Interviewer: The target is glucokinase from Thermotoga maritima: MPKLKLIGVDLGGTTFSVGLVSEDGKILKKVTRDTLVENGKEDVIRRIAETILEVSDGEEAPYVGIGSPGSIDRENGIVRFSPNFPDWHNVPLTDELAKRTGKKVFLENDANAFVLGEKWFGAGRGHDHIVALTLGTGIGGGVVTHGYLLTGRDGIGAELGHVVVEPNGPMCNCGTRGCLEAVASATAIRRFLREGYKKYHSSLVYKLAGSPEKADAKHLFDAARQGDRFALMIRDRVVDALARAVAGYIHIFNPEIVIIGGGISRAGEILFGPLREKVVDYIMPSFVGTYEVVASPLVEDAGILGAASIIKERIGG

The starting binder is a nanobody: EVQLVESGGGLVQPGGSLRLSCAASGFTFRWYDMYWVRQAPGKGLEWVSEISIDSGYTYYADSVKGRFTISRDNAKNTLYLQMNSLRPEDTAVYYCAREDYDESSGEYTFDYRGQGTLVTVSS

Predicted structure:
Amino acid sequence: MPKLKLIGVDLGGTTFSVGLVSEDGKILKKVTRDTLVENGKEDVIRRIAETILEVSDGEEAPYVGIGSPGSIDRENGIVRFSPNFPDWHNVPLTDELAKRTGKKVFLENDANAFVLGEKWFGAGRGHDHIVALTLGTGIGGGVVTHGYLLTGRDGIGAELGHVVVEPNGPMCNCGTRGCLEAVASATAIRRFLREGYKKYHSSLVYKLAGSPEKADAKHLFDAARQGDRFALMIRDRVVDALARAVAGYIHIFNPEIVIIGGGISRAGEILFGPLREKVVDYIMPSFVGTYEVVASPLVEDAGILGAASIIKERIGG
Amino acid sequence: EVQLVESGGGLVQPGGSLRLSCAASGFTFRWYDMYWVRQAPGKGLEWVSEISIDSGYTYYADSVKGRFTISRDNAKNTLYLQMNSLRPEDTAVYYCAREDYDESSGEYTFDYRGQGTLVTVSS
């Protein structure tokens, strides 16, 4: 019998969303606002607090979970630094929101919140050993081992998107070459499609998109389903990168389940079929049959549900 | 480290043939379009030929069309250039190069190339 509702805040650089979530993971109300980072951190915090109060008006919802990009001090509820918020330096986000809302606020990194959302509300339910990736603009990752979130010594562990999968490969924004993010993210796919236009302009990808500037992962996978040669070349590169990374996670973490979310995961079997096959090529025989690779069931709601799940994780249940 | 090692050059008479090979290592060869470029004595680099990752697209400079054939074997990490009907003006050091993208210029580059193999076409 759910007596309390959960409040999840999905904080992004462009928009933030606040959701009222039942104890079993149903979103009862959702409000999305422009973040308006340019207005300054006090304005952002004030508007998040106002939205929390709007969403929870008339409800028993004393707790807030917030997923934020960047480097997090989770013990003290501080955002140390985020590339999405250039003027944010050691912002005491949970304290500031608690003052304005009267609620108890918990903070986690957005990628860690994603794996917690899968643990509590998604494909990770009933599993103590979970690897999760979100394939979006960048690649975020999170790990649950022995039922607990893996955070590392300094709270910055599980940067799964930055394992090197292509030696001397494409430049990554992190300053190295060949990271998974540099090959398999939505940003990477758009880059390959823009770079390829000069030589591959007859590809179905560009007909579907209408121009190379509009070409994205959806057009890639639609064209690949139709047998487009160029689309399949890029799809195969993405699959190989993911398979190499996933094989590494399997060897390191021995997970029960590998969950892949984000916009790219909506590609379905044109992505996941080849991926499952290719992973087998890169793992030791003792790991065959010990894991599953699945798409996240949370889709558009993953951010809010991930944020709400922070509450369940911190309160014990 | 990216390594490209060209071989197969030598002295040949006009009208003759040679096959150049390029052994690649230090990167994932099958994900890169590959190039042959050449440098004649006292001249700059000249683009000769290009092949896509799946060999589905091949391109040639006008000066070599119909005489040269580019190919690749992704299983062996090897690029080839078959050169037929050779002429004295084909005399050059031939390099294979990996296509790379320079984000700052928005253009392809050939910074990754080997030491080259000398082809001399002479009576």

Where do they meet?

Designer: On a mostly helical patch rich in lysine and arginine. Binder Asp33, Glu50 and Glu99 form salt bridges with target Lys199, numbering each chain sequentially. Every structure and effect here is a prediction, with no measurement behind it.

Interviewer: What does p.Trp31Arg do in CDR1?

Designer: The tryptophan rests against target Glu166, Asp236, Arg237 and Asp240. Predicted binding is far weaker with arginine, and no reliable pose emerges. The broad ring probably supplies packing that a flexible, charged chain cannot.

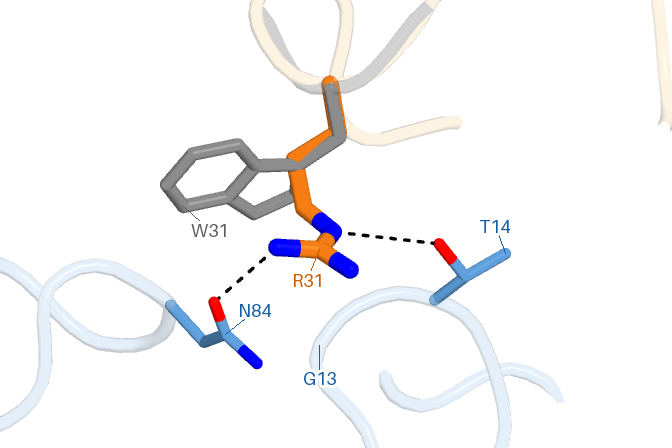
The p.Trp31Arg site, old binder overlaid on the new pose, with the old side chain gray, the new orange, and target Gly13, Thr14 and Asn84 blue. In every panel, a dashed line is a polar contact in that particular model; the text counts only contacts that most of the models share.

Interviewer: And p.Ala61Pro, p.Asp100Glu and p.Tyr112His together?

Designer: Of these, only Tyr112 reaches the target, grazing Arg177. Predicted affinity is much lower. The mutant cannot be placed with confidence, so contacts offer no explanation.

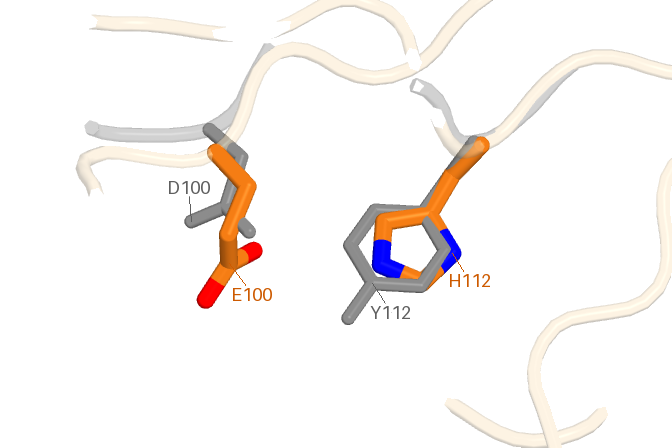
The p.Tyr112His and p.Asp100Glu sites, old binder overlaid on the new pose.

Interviewer: What about p.Thr28Ile with p.Gly106Asp?

Designer: Thr28 in CDR1 brushes target Glu166 and Pro167, while Gly106 in CDR3 has no stable partner. Predicted binding is improved, making this the working design. Ile28 packs against target Glu166, Asp106 makes a backbone hydrogen bond with target Lys198, and binder Tyr32 gains a hydrogen bond to target Arg237. Added packing and bonding may both help, but their effects aren't separated here.

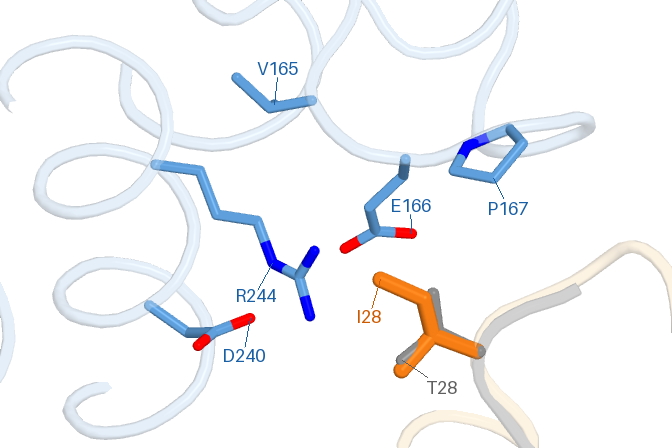
The p.Thr28Ile site with target Glu166, Pro167 and Asp240.

Interviewer: Suppose we add p.Trp31Gln, p.Ile53Trp, p.Glu103Ser and p.Tyr108Glu?

Designer: Trp31 lies on target Asp236, Arg237 and Asp240, and Ile53 on target Met233. Glu103 pairs with target Arg194, and Tyr108 contacts target Glu195, Lys198 and Lys199. The set is computed to be highly unfavorable, without a trustworthy pose. Disturbing so many contacts at once is the likely cause.

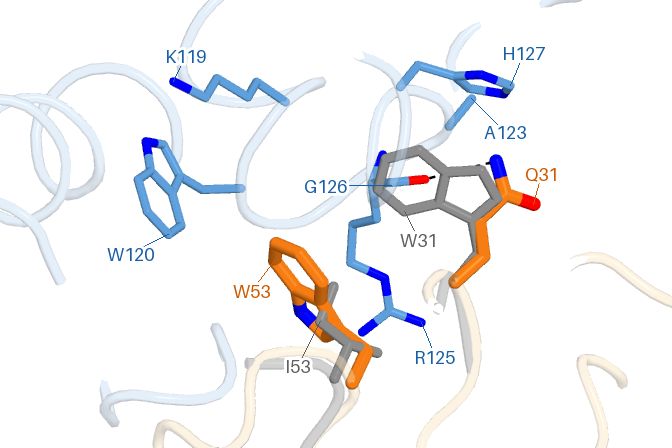
The p.Trp31Gln and p.Ile53Trp sites, old binder overlaid on the new pose, with target Lys119, Trp120 and Arg125.

Interviewer: How do p.Ile53Thr, p.Tyr59Lys and p.Ala61Pro fare?

Designer: In CDR2, Ile53 meets target Met233 and Tyr59 skims target Lys199; framework Ala61 has no partner. Predicted binding is essentially unchanged, so none is kept. Thr53 still meets the methionine, perhaps because it branches like isoleucine. Lys59 and Pro61 make no lasting contact, and binder Tyr57 leaves target Tyr200.

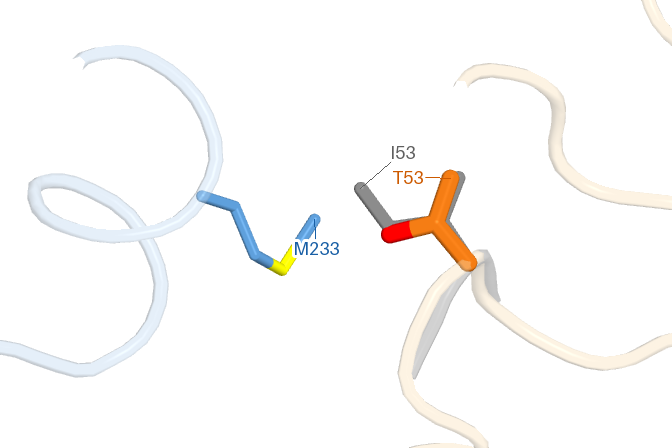
The p.Ile53Thr site with target Met233.

Interviewer: And p.Tyr59Glu, p.Ala61Pro, p.Asp106Gly and p.Tyr112His?

Designer: The tyrosines lightly touch target Lys199 and Arg177, Asp106 bonds to target Lys198, and Ala61 is uninvolved. Predicted affinity is slightly higher, and all four enter the working design. No new residue holds a target contact, and binder Tyr57 again leaves target Tyr200, so contacts don't explain the gain. Glu59 might suit the nearby positive charge, and the bond from Asp106 appears dispensable.

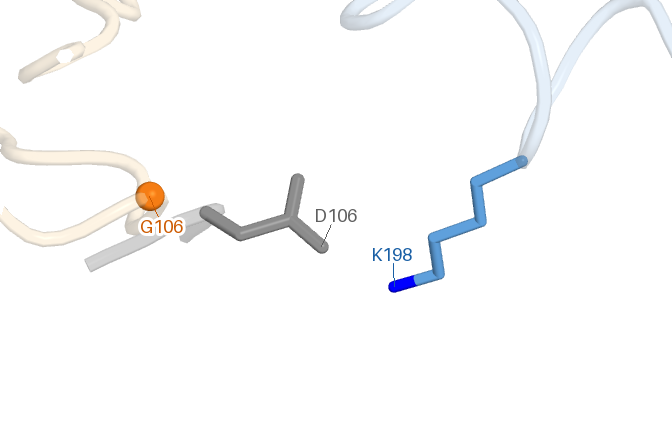
The p.Asp106Gly site with target Lys198.

Interviewer: What does p.Ile53Leu do alone?

Designer: Isoleucine sits against target Met233. The swap leaves predicted binding about the same, and Ile53 stays. Leucine makes the same contact, presumably offering a similar nonpolar surface.

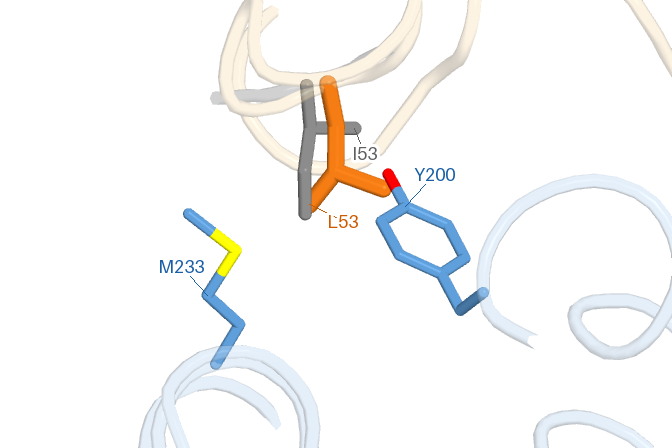
The p.Ile53Leu site with target Tyr200 and Met233.

Interviewer: And p.Ile53Thr with p.His112Tyr?

Designer: Ile53 has its methionine contact, while His112 has no regular partner. Predicted affinity hardly moves, and neither is adopted. Thr53 only grazes target Met233, Tyr112 brushes target Arg177, and binder Asp100 gains a salt bridge to that arginine. Small losses and gains may cancel.

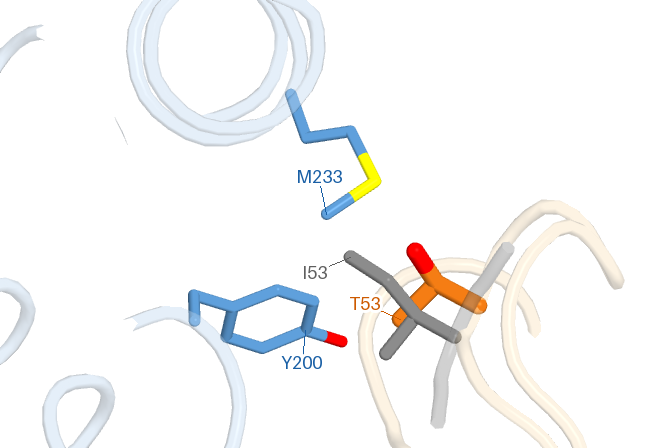
The p.Ile53Thr site with target Tyr200 and Met233.

Interviewer: What of p.Ile53His, p.Glu59Lys and p.His112Tyr?

Designer: Only Ile53 engages the target beforehand, at Met233. This mutant has far weaker predicted binding. His53 lies against target Tyr200 and Met233, Lys59 finds no partner, and Tyr112 skims target Arg177. A polar ring may suit that nonpolar spot poorly, and lysine adds positive charge near a basic surface, but neither effect is isolated.

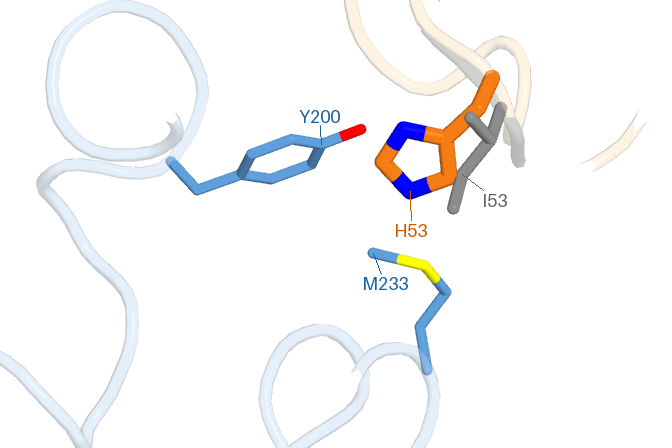
The p.Ile53His site with target Tyr200 and Met233.

Interviewer: How about p.Tyr108His in CDR3?

Designer: The tyrosine hydrogen-bonds to the backbone of target Glu195. Predicted binding is slightly stronger, so histidine joins the working design. It keeps the bond and also packs against Glu195, suggesting that the smaller ring settles closer.

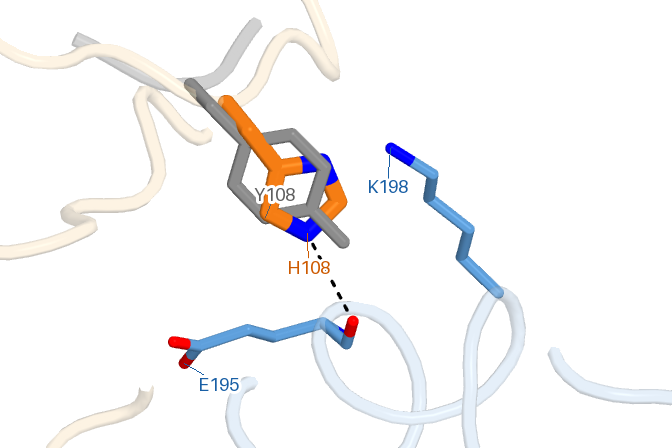
The p.Tyr108His site with target Glu195 and Lys198.

Interviewer: And p.Asp100Glu with p.His108Tyr?

Designer: Asp100 has no consistent partner, and His108 holds target Glu195. The pair is computed to be unfavorable. Glu100 bridges to target Arg177, while Tyr108 keeps the backbone bond but leans on target Lys198 and Lys199. Other polar contacts form, yet binder Glu50 loses target Lys199 and binder Ser52 loses target Tyr200, which may outweigh them.

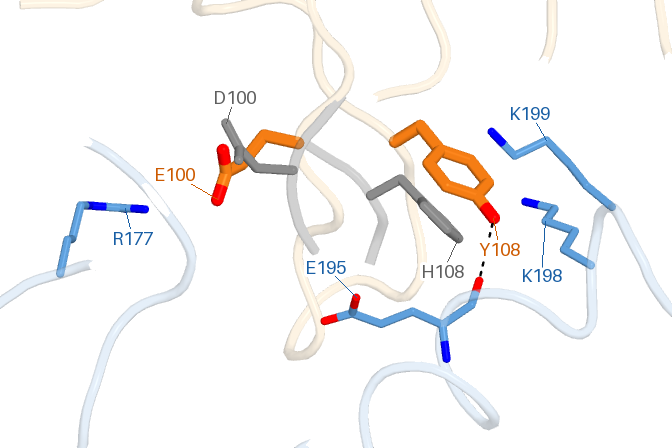
The p.His108Tyr and p.Asp100Glu sites with target Arg177, Glu195, Lys198 and Lys199.

Interviewer: What happens with p.His108Lys?

Designer: It replaces the ring on target Glu195. Predicted binding is roughly unchanged, and histidine stays. Lys108 sits near the like charges of target Lys198 and Lys199, and binder Glu103 loses its bridge to target Arg194. New contacts may compensate: binder Tyr101 takes over the Glu195 backbone bond, and Glu103 meets target Met171.

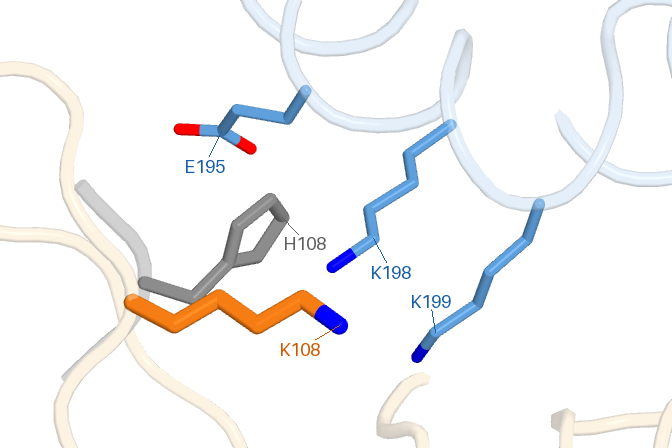
The p.His108Lys site with target Glu195, Lys198 and Lys199.

Interviewer: And p.Tyr57His, p.His108Tyr and p.His112Tyr?

Designer: Tyr57 rests on target Lys199 and His108 on target Glu195, with His112 unengaged. Predicted affinity is lower. His57 and Tyr112 only brush target Tyr200 and Arg177, and Tyr108 shifts its packing to the target lysines. Binder Glu107 gains a bridge to target Lys198, but binder Tyr101 and Glu103 release target Arg191 and Arg194, possibly the greater cost.

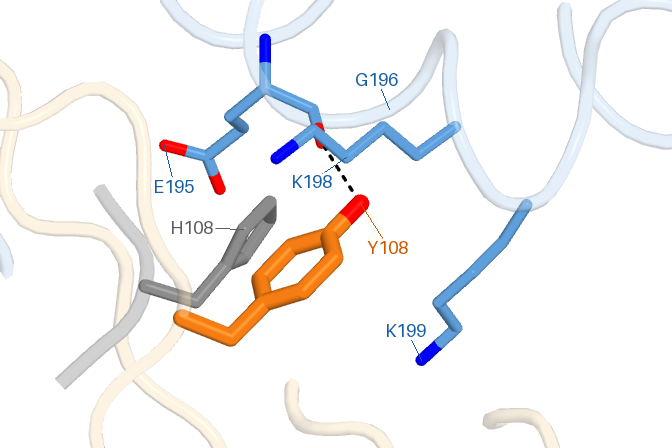
The p.His108Tyr site with target Glu195, Lys198 and Lys199.

Interviewer: What about p.Asp33Glu, p.Asp100Glu and p.His108Tyr?

Designer: Asp33 pairs with target Lys199, His108 holds target Glu195, and Asp100 is unpartnered. Predicted binding is reduced. Glu33 keeps the bridge and bonds to target Tyr200, Glu100 grazes target Arg177, and Tyr108 leans on Lys199. Binder Glu50, Ser52 and Ile53 lose contacts, so the longer acid at 33 may displace CDR2, though the Glu50 and Ser52 losses also occur without it.

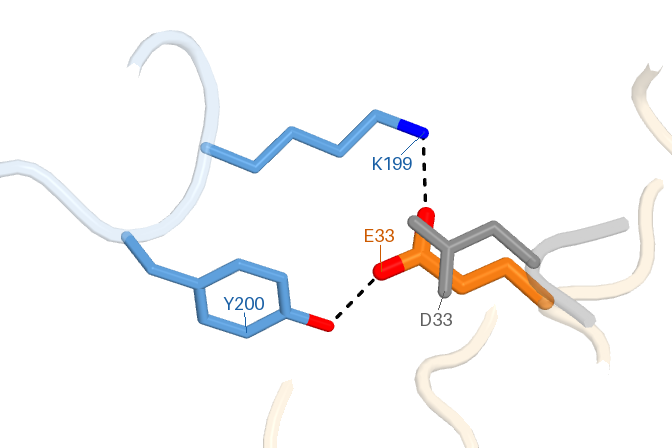
The p.Asp33Glu site with target Lys199 and Tyr200.

Interviewer: Which design comes out best overall?

Designer: The one carrying p.Thr28Ile, p.Tyr59Glu, p.Ala61Pro, p.Tyr108His and p.Tyr112His: EVQLVESGGGLVQPGGSLRLSCAASGFIFRWYDMYWVRQAPGKGLEWVSEISIDSGYTEYPDSVKGRFTISRDNAKNTLYLQMNSLRPEDTAVYYCAREDYDESSGEHTFDHRGQGTLVTVSS

Its predicted binding is far stronger than the starting binder's, with moderate confidence in the modelled interface.

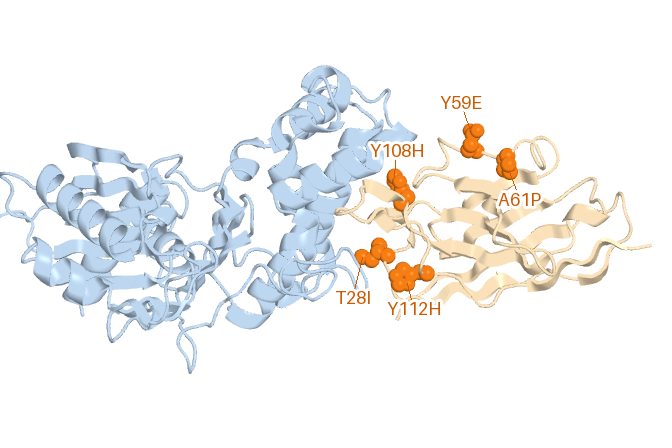
The whole complex, target pale blue and binder pale orange, with side chains that differ from the start as orange spheres.

Interviewer: What does this target want from a binder?

Designer: The predictions favor acids facing its basic residues: binder Asp33, Glu50 and Glu99 around target Lys199, Asp54 at target Arg229, and Glu103 at target Arg194. For packing, they favor Trp31 across target Asp236, Arg237 and Asp240, with Ile28 beside target Glu166. Binder position 53 takes isoleucine or leucine against target Met233, with threonine apparently tolerated, and histidine at 108 has a slight edge over tyrosine.

They argue against replacing Trp31, and against the combinations that put rings at 53 or longer acids at 33 and 100. A new salt bridge seems a poor trade when established contacts are lost.